The binder covers a mixed surface on a thioredoxin-like fold domain-containing protein, where exposed proline and aromatic side chains lie among charged loops.

Target sequence: MDISVIKASLVNDFNGIKIGSDDAPKKIIEFMNLRCPYCKQWFEDSRTVLDQAVADGKVQRIIKLLDKDKISLQRGNVMHEYIRPDSDQALIQIQQAYDTQDIWGDFELEDVANYAENTLHFEQQANRELQQEIRNEAEQANIKFVPTVVIGEHIFDESIDEATLTSYLTE

Starting binder, a 69-residue minibinder: QPPPFTWAMAIRMRRILRELIRELQEARRRRGGEGADEDEEEFIEELEEAYEDFDEEDAERFEELLRRR

Co-folded model of the target and the binder:
Amino acid sequence: MDISVIKASLVNDFNGIKIGSDDAPKKIIEFMNLRCPYCKQWFEDSRTVLDQAVADGKVQRIIKLLDKDKISLQRGNVMHEYIRPDSDQALIQIQQAYDTQDIWGDFELEDVANYAENTLHFEQQANRELQQEIRNEAEQANIKFVPTVVIGEHIFDESIDEATLTSYLTE
Amino acid sequence: QPPPFTWAMAIRMRRILRELIRELQEARRRRGGEGADEDEEEFIEELEEAYEDFDEEDAERFEELLRRR
């Protein structure tokens, strides 16, 4: 991934699923897709550090569920329609989606929707306009890959080590 | 029969593709981005699609890269 072309100044901090206080001194913006195994890796690897930073009031998470055109990732696009906008429920749902990714990740699109509704007991959300805004934002900022994570001027993916992530959260 | 595609294969291939794409883009930059680069540009785009999410179709296409592992 070539992060030198990403325009962090075009990434906003108001669209997405917000976890933590709007008054937090730092915002960590996370472009993710629920079918992407690298996003699952990021979500799980960062969870303890980010939960603590949020609880300490150091950071607000802003999760941007990014719809992608690649056929494999279109299954994530379907699942994105089922994530509630409120922070507590959204994290629970995202964890459940990643926990079951191996099950629904290769389904046909209709079967992903059926799985979300009938097995995960998620409700479809009216989020089409938000999802289009996130796609437009990623395109304008030249964000082509997920996960792409932005905090301040730092841009990284799932390969970041915990010490570096912790440093970015506290600097 | 080849082994079934796994998430572990996808994660391992992610690092290989990242390094390969970076090296090809750097080599292109050293040449000033000119010459017979259309085939190289198409190849880089194919690698970037696989980097986005490495799936069974990609595994069939990039079999040689997997064998080096």

The binder's first helix lays W7 against target P37 and I11 against target Y38, while its R14 and R18 reach the acidic pair D157 and E158 on the target. From the second helix, binder E48 and Y51 meet target F145. The acidic stretch that follows faces target R35, K68 and K70. All structures and binding effects described here, however plausible, come from computation and have not been measured.

## Variant 1: E56->P

Binder E56, in the third helix, has no steady contact with the target. With proline there, predicted binding is much stronger, and the edit is carried forward.

P56 makes no steady contact either, but the pose shifts. Binder W7 gains target S72, I11 gains P37, and R18 gains S159. Binder R14 loses its hydrogen bond to the target V146 backbone, and E48 and Y51 leave target F145. Proline restricts the backbone, so it may help by setting the shape of the neighbouring loop.

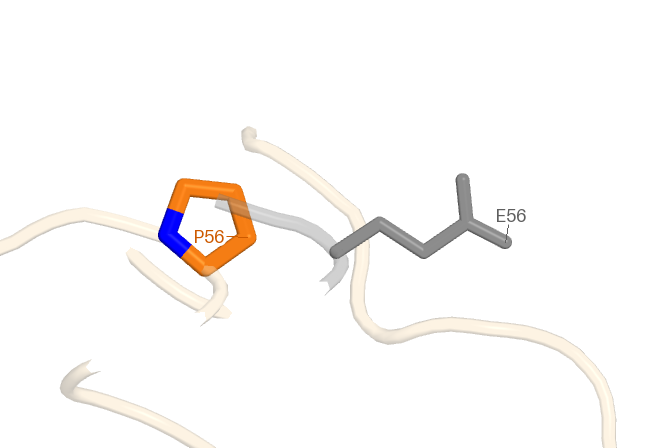
E56->P, with the old side chain gray and the new one orange; target residues, blue in these close-ups, are too distant to appear here. Throughout, dashed lines are the polar contacts of just the one model drawn; the text follows the consensus of the predictions, so the two can differ.

## Variant 2: D53->E

In the best design so far, binder loop residue D53 forms a salt bridge with target K68, hydrogen-bonds through its backbone to K70, packs against L73 and F145, and hydrogen-bonds to the V146 backbone. Glutamate is expected to hurt badly, and D53 stays.

No reliable pose emerges. The charge is unchanged, so the extra methylene probably puts the carboxylate out of register with its partners.

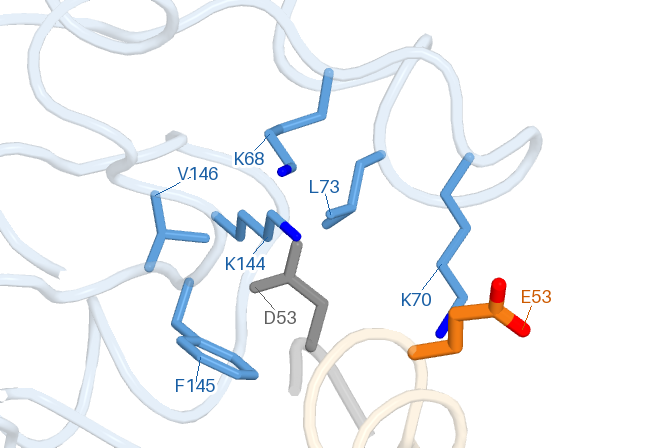
D53->E beside target K68, K70, L73, F145 and V146.

## Variant 3: W7->Y

Binder W7 rests against target R35, P37 and S72. Tyrosine gives far weaker predicted binding and is dropped.

The binder cannot be placed with confidence. A single ring may cover too little of the patch that tryptophan's fused rings span.

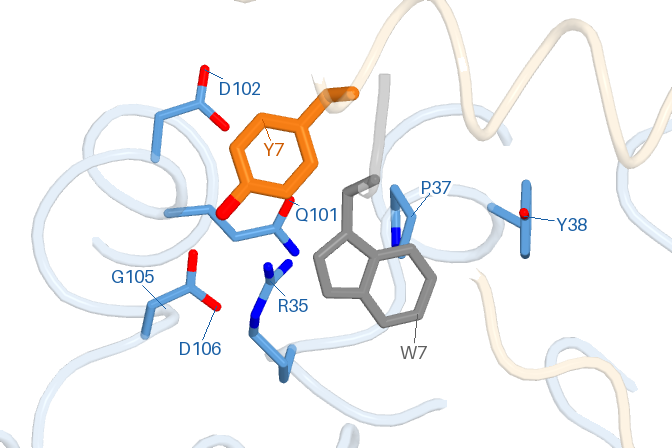
W7->Y laid onto the earlier pose, near target R35, P37 and Y38.

## Variant 4: W7->F

Phenylalanine now replaces the same tryptophan on target R35, P37 and S72. Predicted binding is weaker, so W7 remains.

F7 keeps target P37 but otherwise touches K40 and Q41. Binder A10 gains target P37, I11 trades P37 for Q41, and R14 regains its bond to the V146 backbone. Binder D53 loses its backbone bond to target K70 and its contact with F145. The smaller ring seems to settle elsewhere, at a cost to the loop.

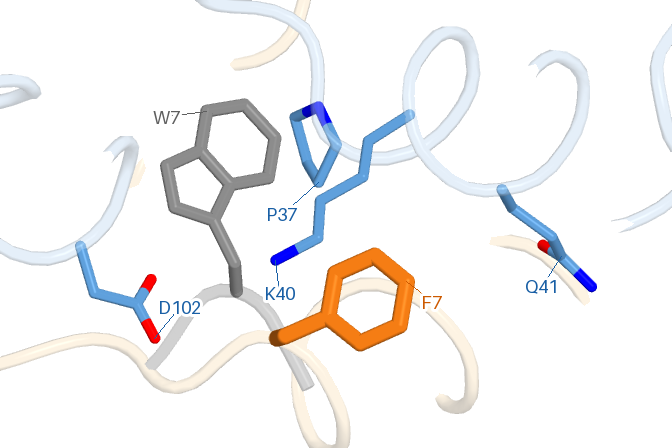
W7->F near target P37, K40 and Q41, with the old binder laid onto the new pose.

## Variant 5: D58->K

Binder D58, in the third helix, forms a salt bridge with target K70. Reversing its charge is expected to hurt, and the edit is not kept.

K58 finds no steady partner, and the pose moves. Binder W7 loses target R35 and S72, I11 exchanges P37 for Q41 and E158, and A10 gains Y38. Losing the salt bridge plausibly loosens this side of the interface.

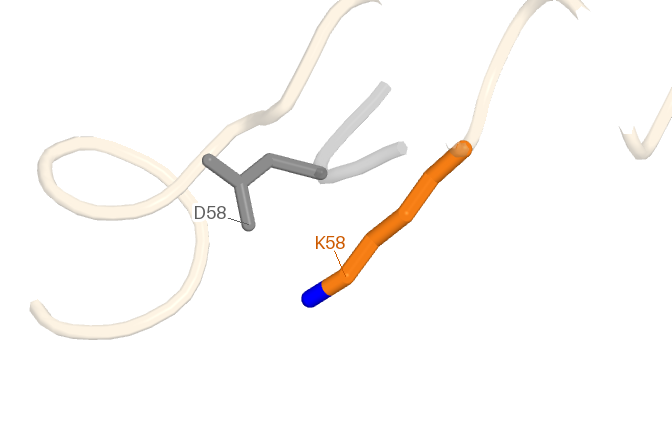
D58->K, with the old binder laid onto the new pose and no target residue near enough to draw.

## Variant 6: Y51->L

Binder Y51 packs against target M1 and hydrogen-bonds to D157. Predicted binding falls sharply with leucine, so tyrosine stays.

The resulting pose is uncertain. Leucine is hydrophobic but offers neither a flat ring nor a hydroxyl, and either loss could matter.

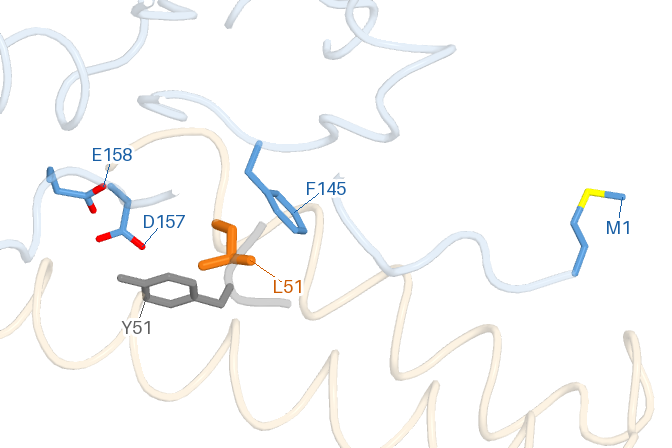
Y51->L near target M1, F145, D157 and E158.

## Variant 7: R14->K

Binder R14 lies against target Y38 and forms salt bridges with D157 and E158. Lysine is expected to help, and this variant becomes the best design so far.

K14 retains the Y38 contact and the E158 bridge but gives up D157. Its slimmer chain may fit better while still delivering a positive charge, though the contacts alone do not explain the gain.

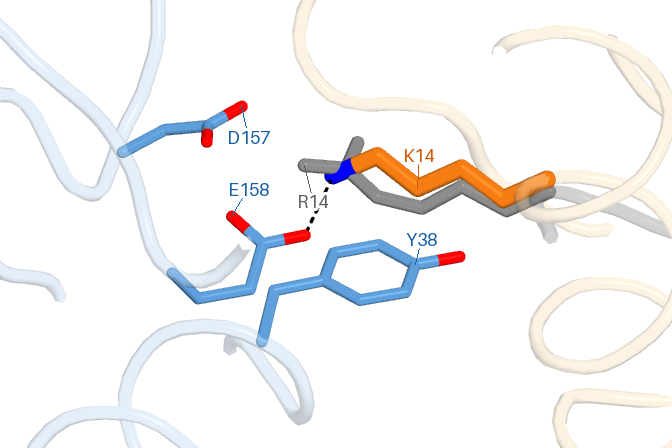
R14->K beside target Y38, D157 and E158.

## Variant 8: Q25->E

Binder Q25, further along the first helix, has no lasting target contact. Predicted binding is essentially unchanged with glutamate, and Q25 is retained.

E25 also stays clear of the target, which probably explains why the added charge matters little.

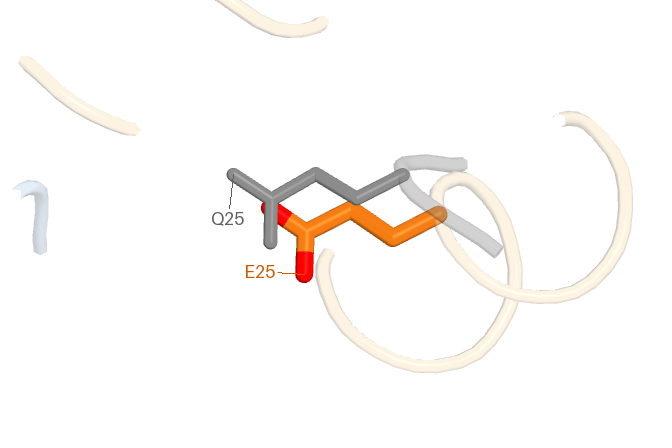
Q25->E, with no target residue close enough to draw.

## Variant 9: D58->S

Serine replaces the binder aspartate that pairs with target K70. This is expected to hurt greatly and is not adopted.

There is no trustworthy pose. Like lysine, serine cannot form the salt bridge, though why it fares worse than a charge reversal is unclear.

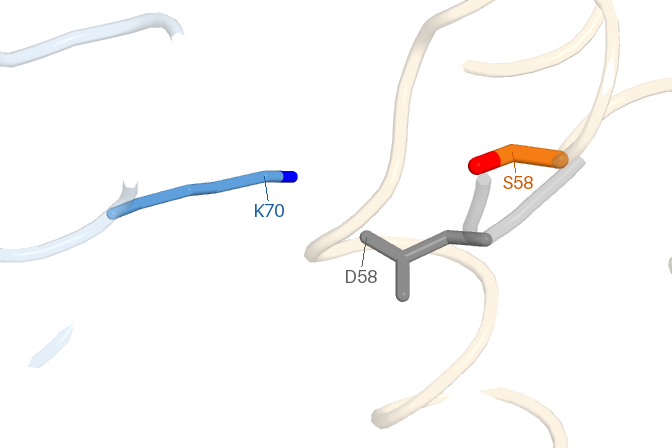
D58->S near target K70.

## Variant 10: I21->L

Binder I21, in the first helix, does not steadily touch the target. Its isomer leucine makes predicted binding much weaker, so I21 stays.

No dependable pose is found, and interface contacts offer no explanation. The changed branching might disturb packing between the binder's own helices.

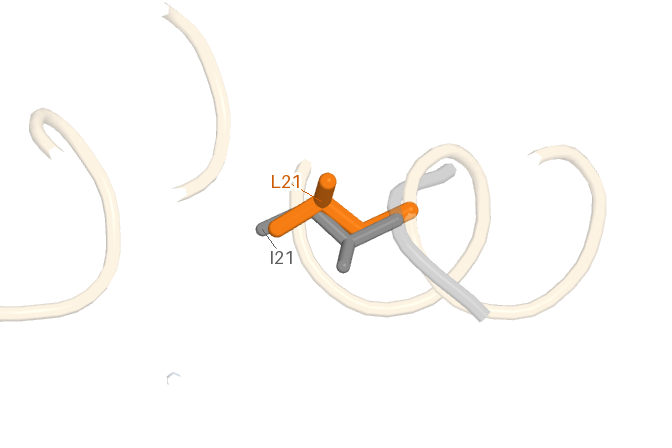
I21->L laid onto the earlier pose, with no target residue in drawing range.

## Variant 11: E45->R

Binder E45, in the second helix, also lacks a steady target partner. Arginine is expected to hurt considerably and is set aside.

R45 gains no steady contact, while binder W7 loses target S72. That hardly accounts for so large an effect. Charge reversal may upset the binder's internal electrostatics or its attraction to the target's lysines.

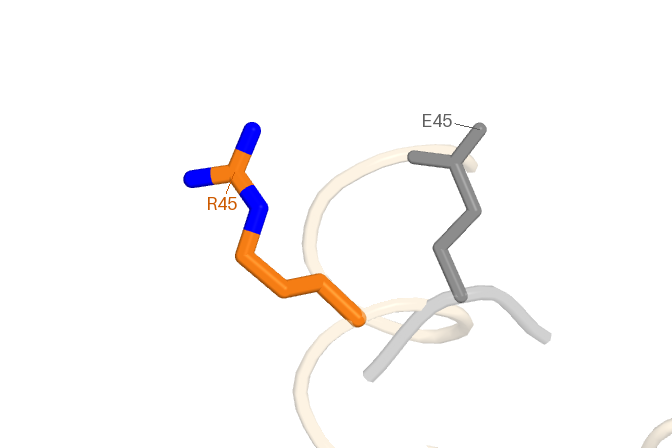
E45->R, with no target residue near enough to show.

## Variant 12: D58->E

Glutamate lengthens the binder side chain that bridges to target K70. Predicted binding is far weaker, and aspartate remains.

The pose is unresolved even though the charge is preserved. Taken with lysine and serine, this suggests that the position needs aspartate's particular combination of charge and reach.

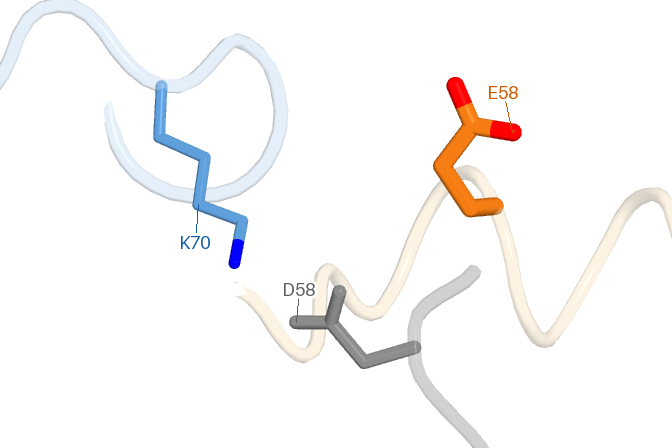
D58->E laid onto the earlier pose, near target K70.

## Variant 13: W7->G

In the best design so far, binder W7 touches target R35, P37, Y38, S72 and L73. Glycine brings a steep drop in predicted binding and is discarded.

No convincing pose forms. Glycine removes the whole packing surface and may also destabilize the helix. As with both single-ring replacements, the likely lesson is that this patch suits a broad side chain.

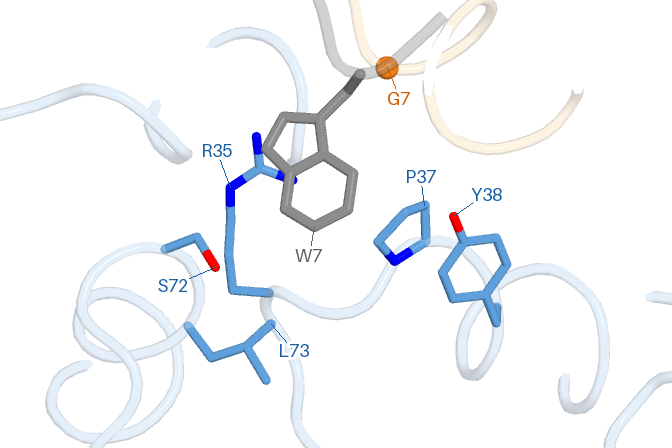
W7->G laid onto the earlier pose, among target R35, P37, Y38, S72 and L73.

## Variant 14: A10->F

Binder A10 only grazes target Y38. Phenylalanine is expected to hurt severely, so alanine stays.

The binder's placement becomes uncertain. There is probably too little room for a ring between this helix and the target.

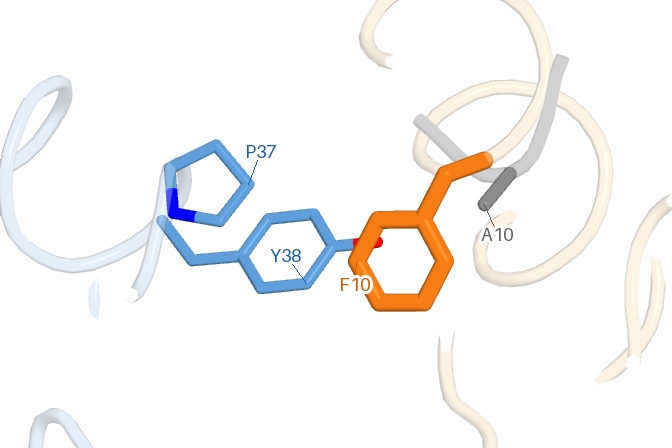
A10->F laid onto the earlier pose, beside target P37 and Y38.

## Variant 15: K14->V

Binder K14 lies along target Y38 and pairs with E158. With valine, predicted binding is much weaker, and lysine is kept.

The model yields no firm pose. Arginine and lysine both offer a long chain with a positive tip, whereas short, neutral valine cannot bridge to target E158 and likely covers less of Y38.

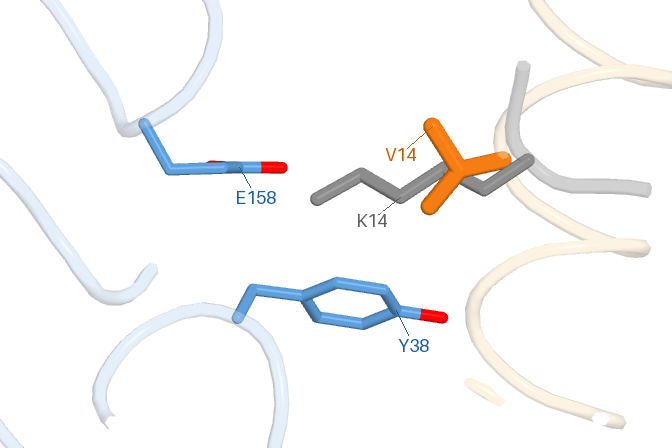
K14->V laid onto the earlier pose, near target Y38 and E158.

## Variant 16: F54->V

Binder loop residue F54 hydrogen-bonds through its backbone to target Y38. Valine is expected to hurt substantially and is not carried forward.

No credible pose results. Valine has the same backbone groups, so the effect is probably indirect: the ring may brace the loop, or valine's branching may distort it.

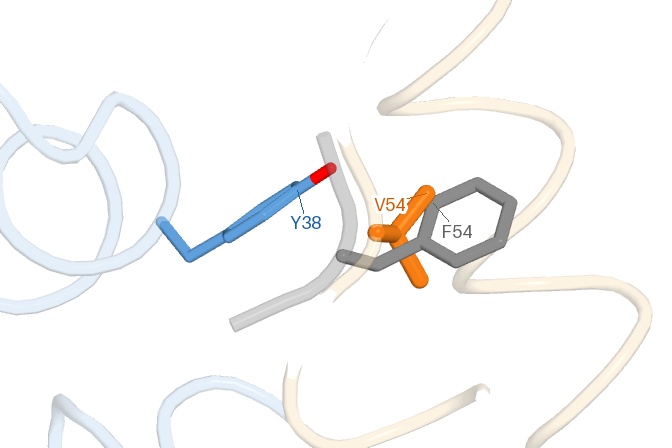
F54->V beside target Y38.

## What the target wants

The best design overall is variant 7, carrying E56->P + R14->K. Its modelled interface is confident, and its predicted binding is far stronger than that of the starting binder.

Final binder: QPPPFTWAMAIRMKRILRELIRELQEARRRRGGEGADEDEEEFIEELEEAYEDFDPEDAERFEELLRRR

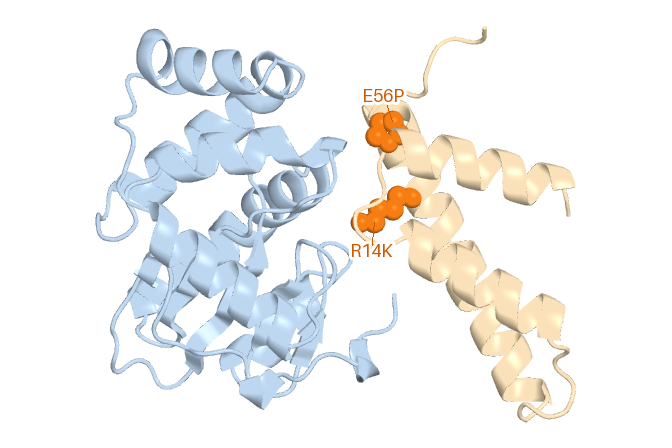
The whole final complex, with the target pale blue, the binder pale orange and the side chains that differ from the start as orange spheres.

On the binder's first helix, the predictions favor tryptophan at 7 over the target patch around P37, a small residue at 10, and lysine at 14 to lie along target Y38 and reach E158. Binder I11 and R18 add contacts here but have no variants of their own. On the second helix, tyrosine at 51 suits target M1 and D157.

Facing target K68 and K70, the predictions favor short acidic side chains at binder positions 53 and 58. The untested binder D55 also engages target K70 and S72. Phenylalanine at 54 and proline at 56 appear to support this region's shape.

The edits to avoid are those that shrink binder W7, put a bulky ring at 10, strip the long positive side chain from 14, or lengthen either tested aspartate. The predictions also favor keeping binder I21 and E45, although neither steadily touches the target.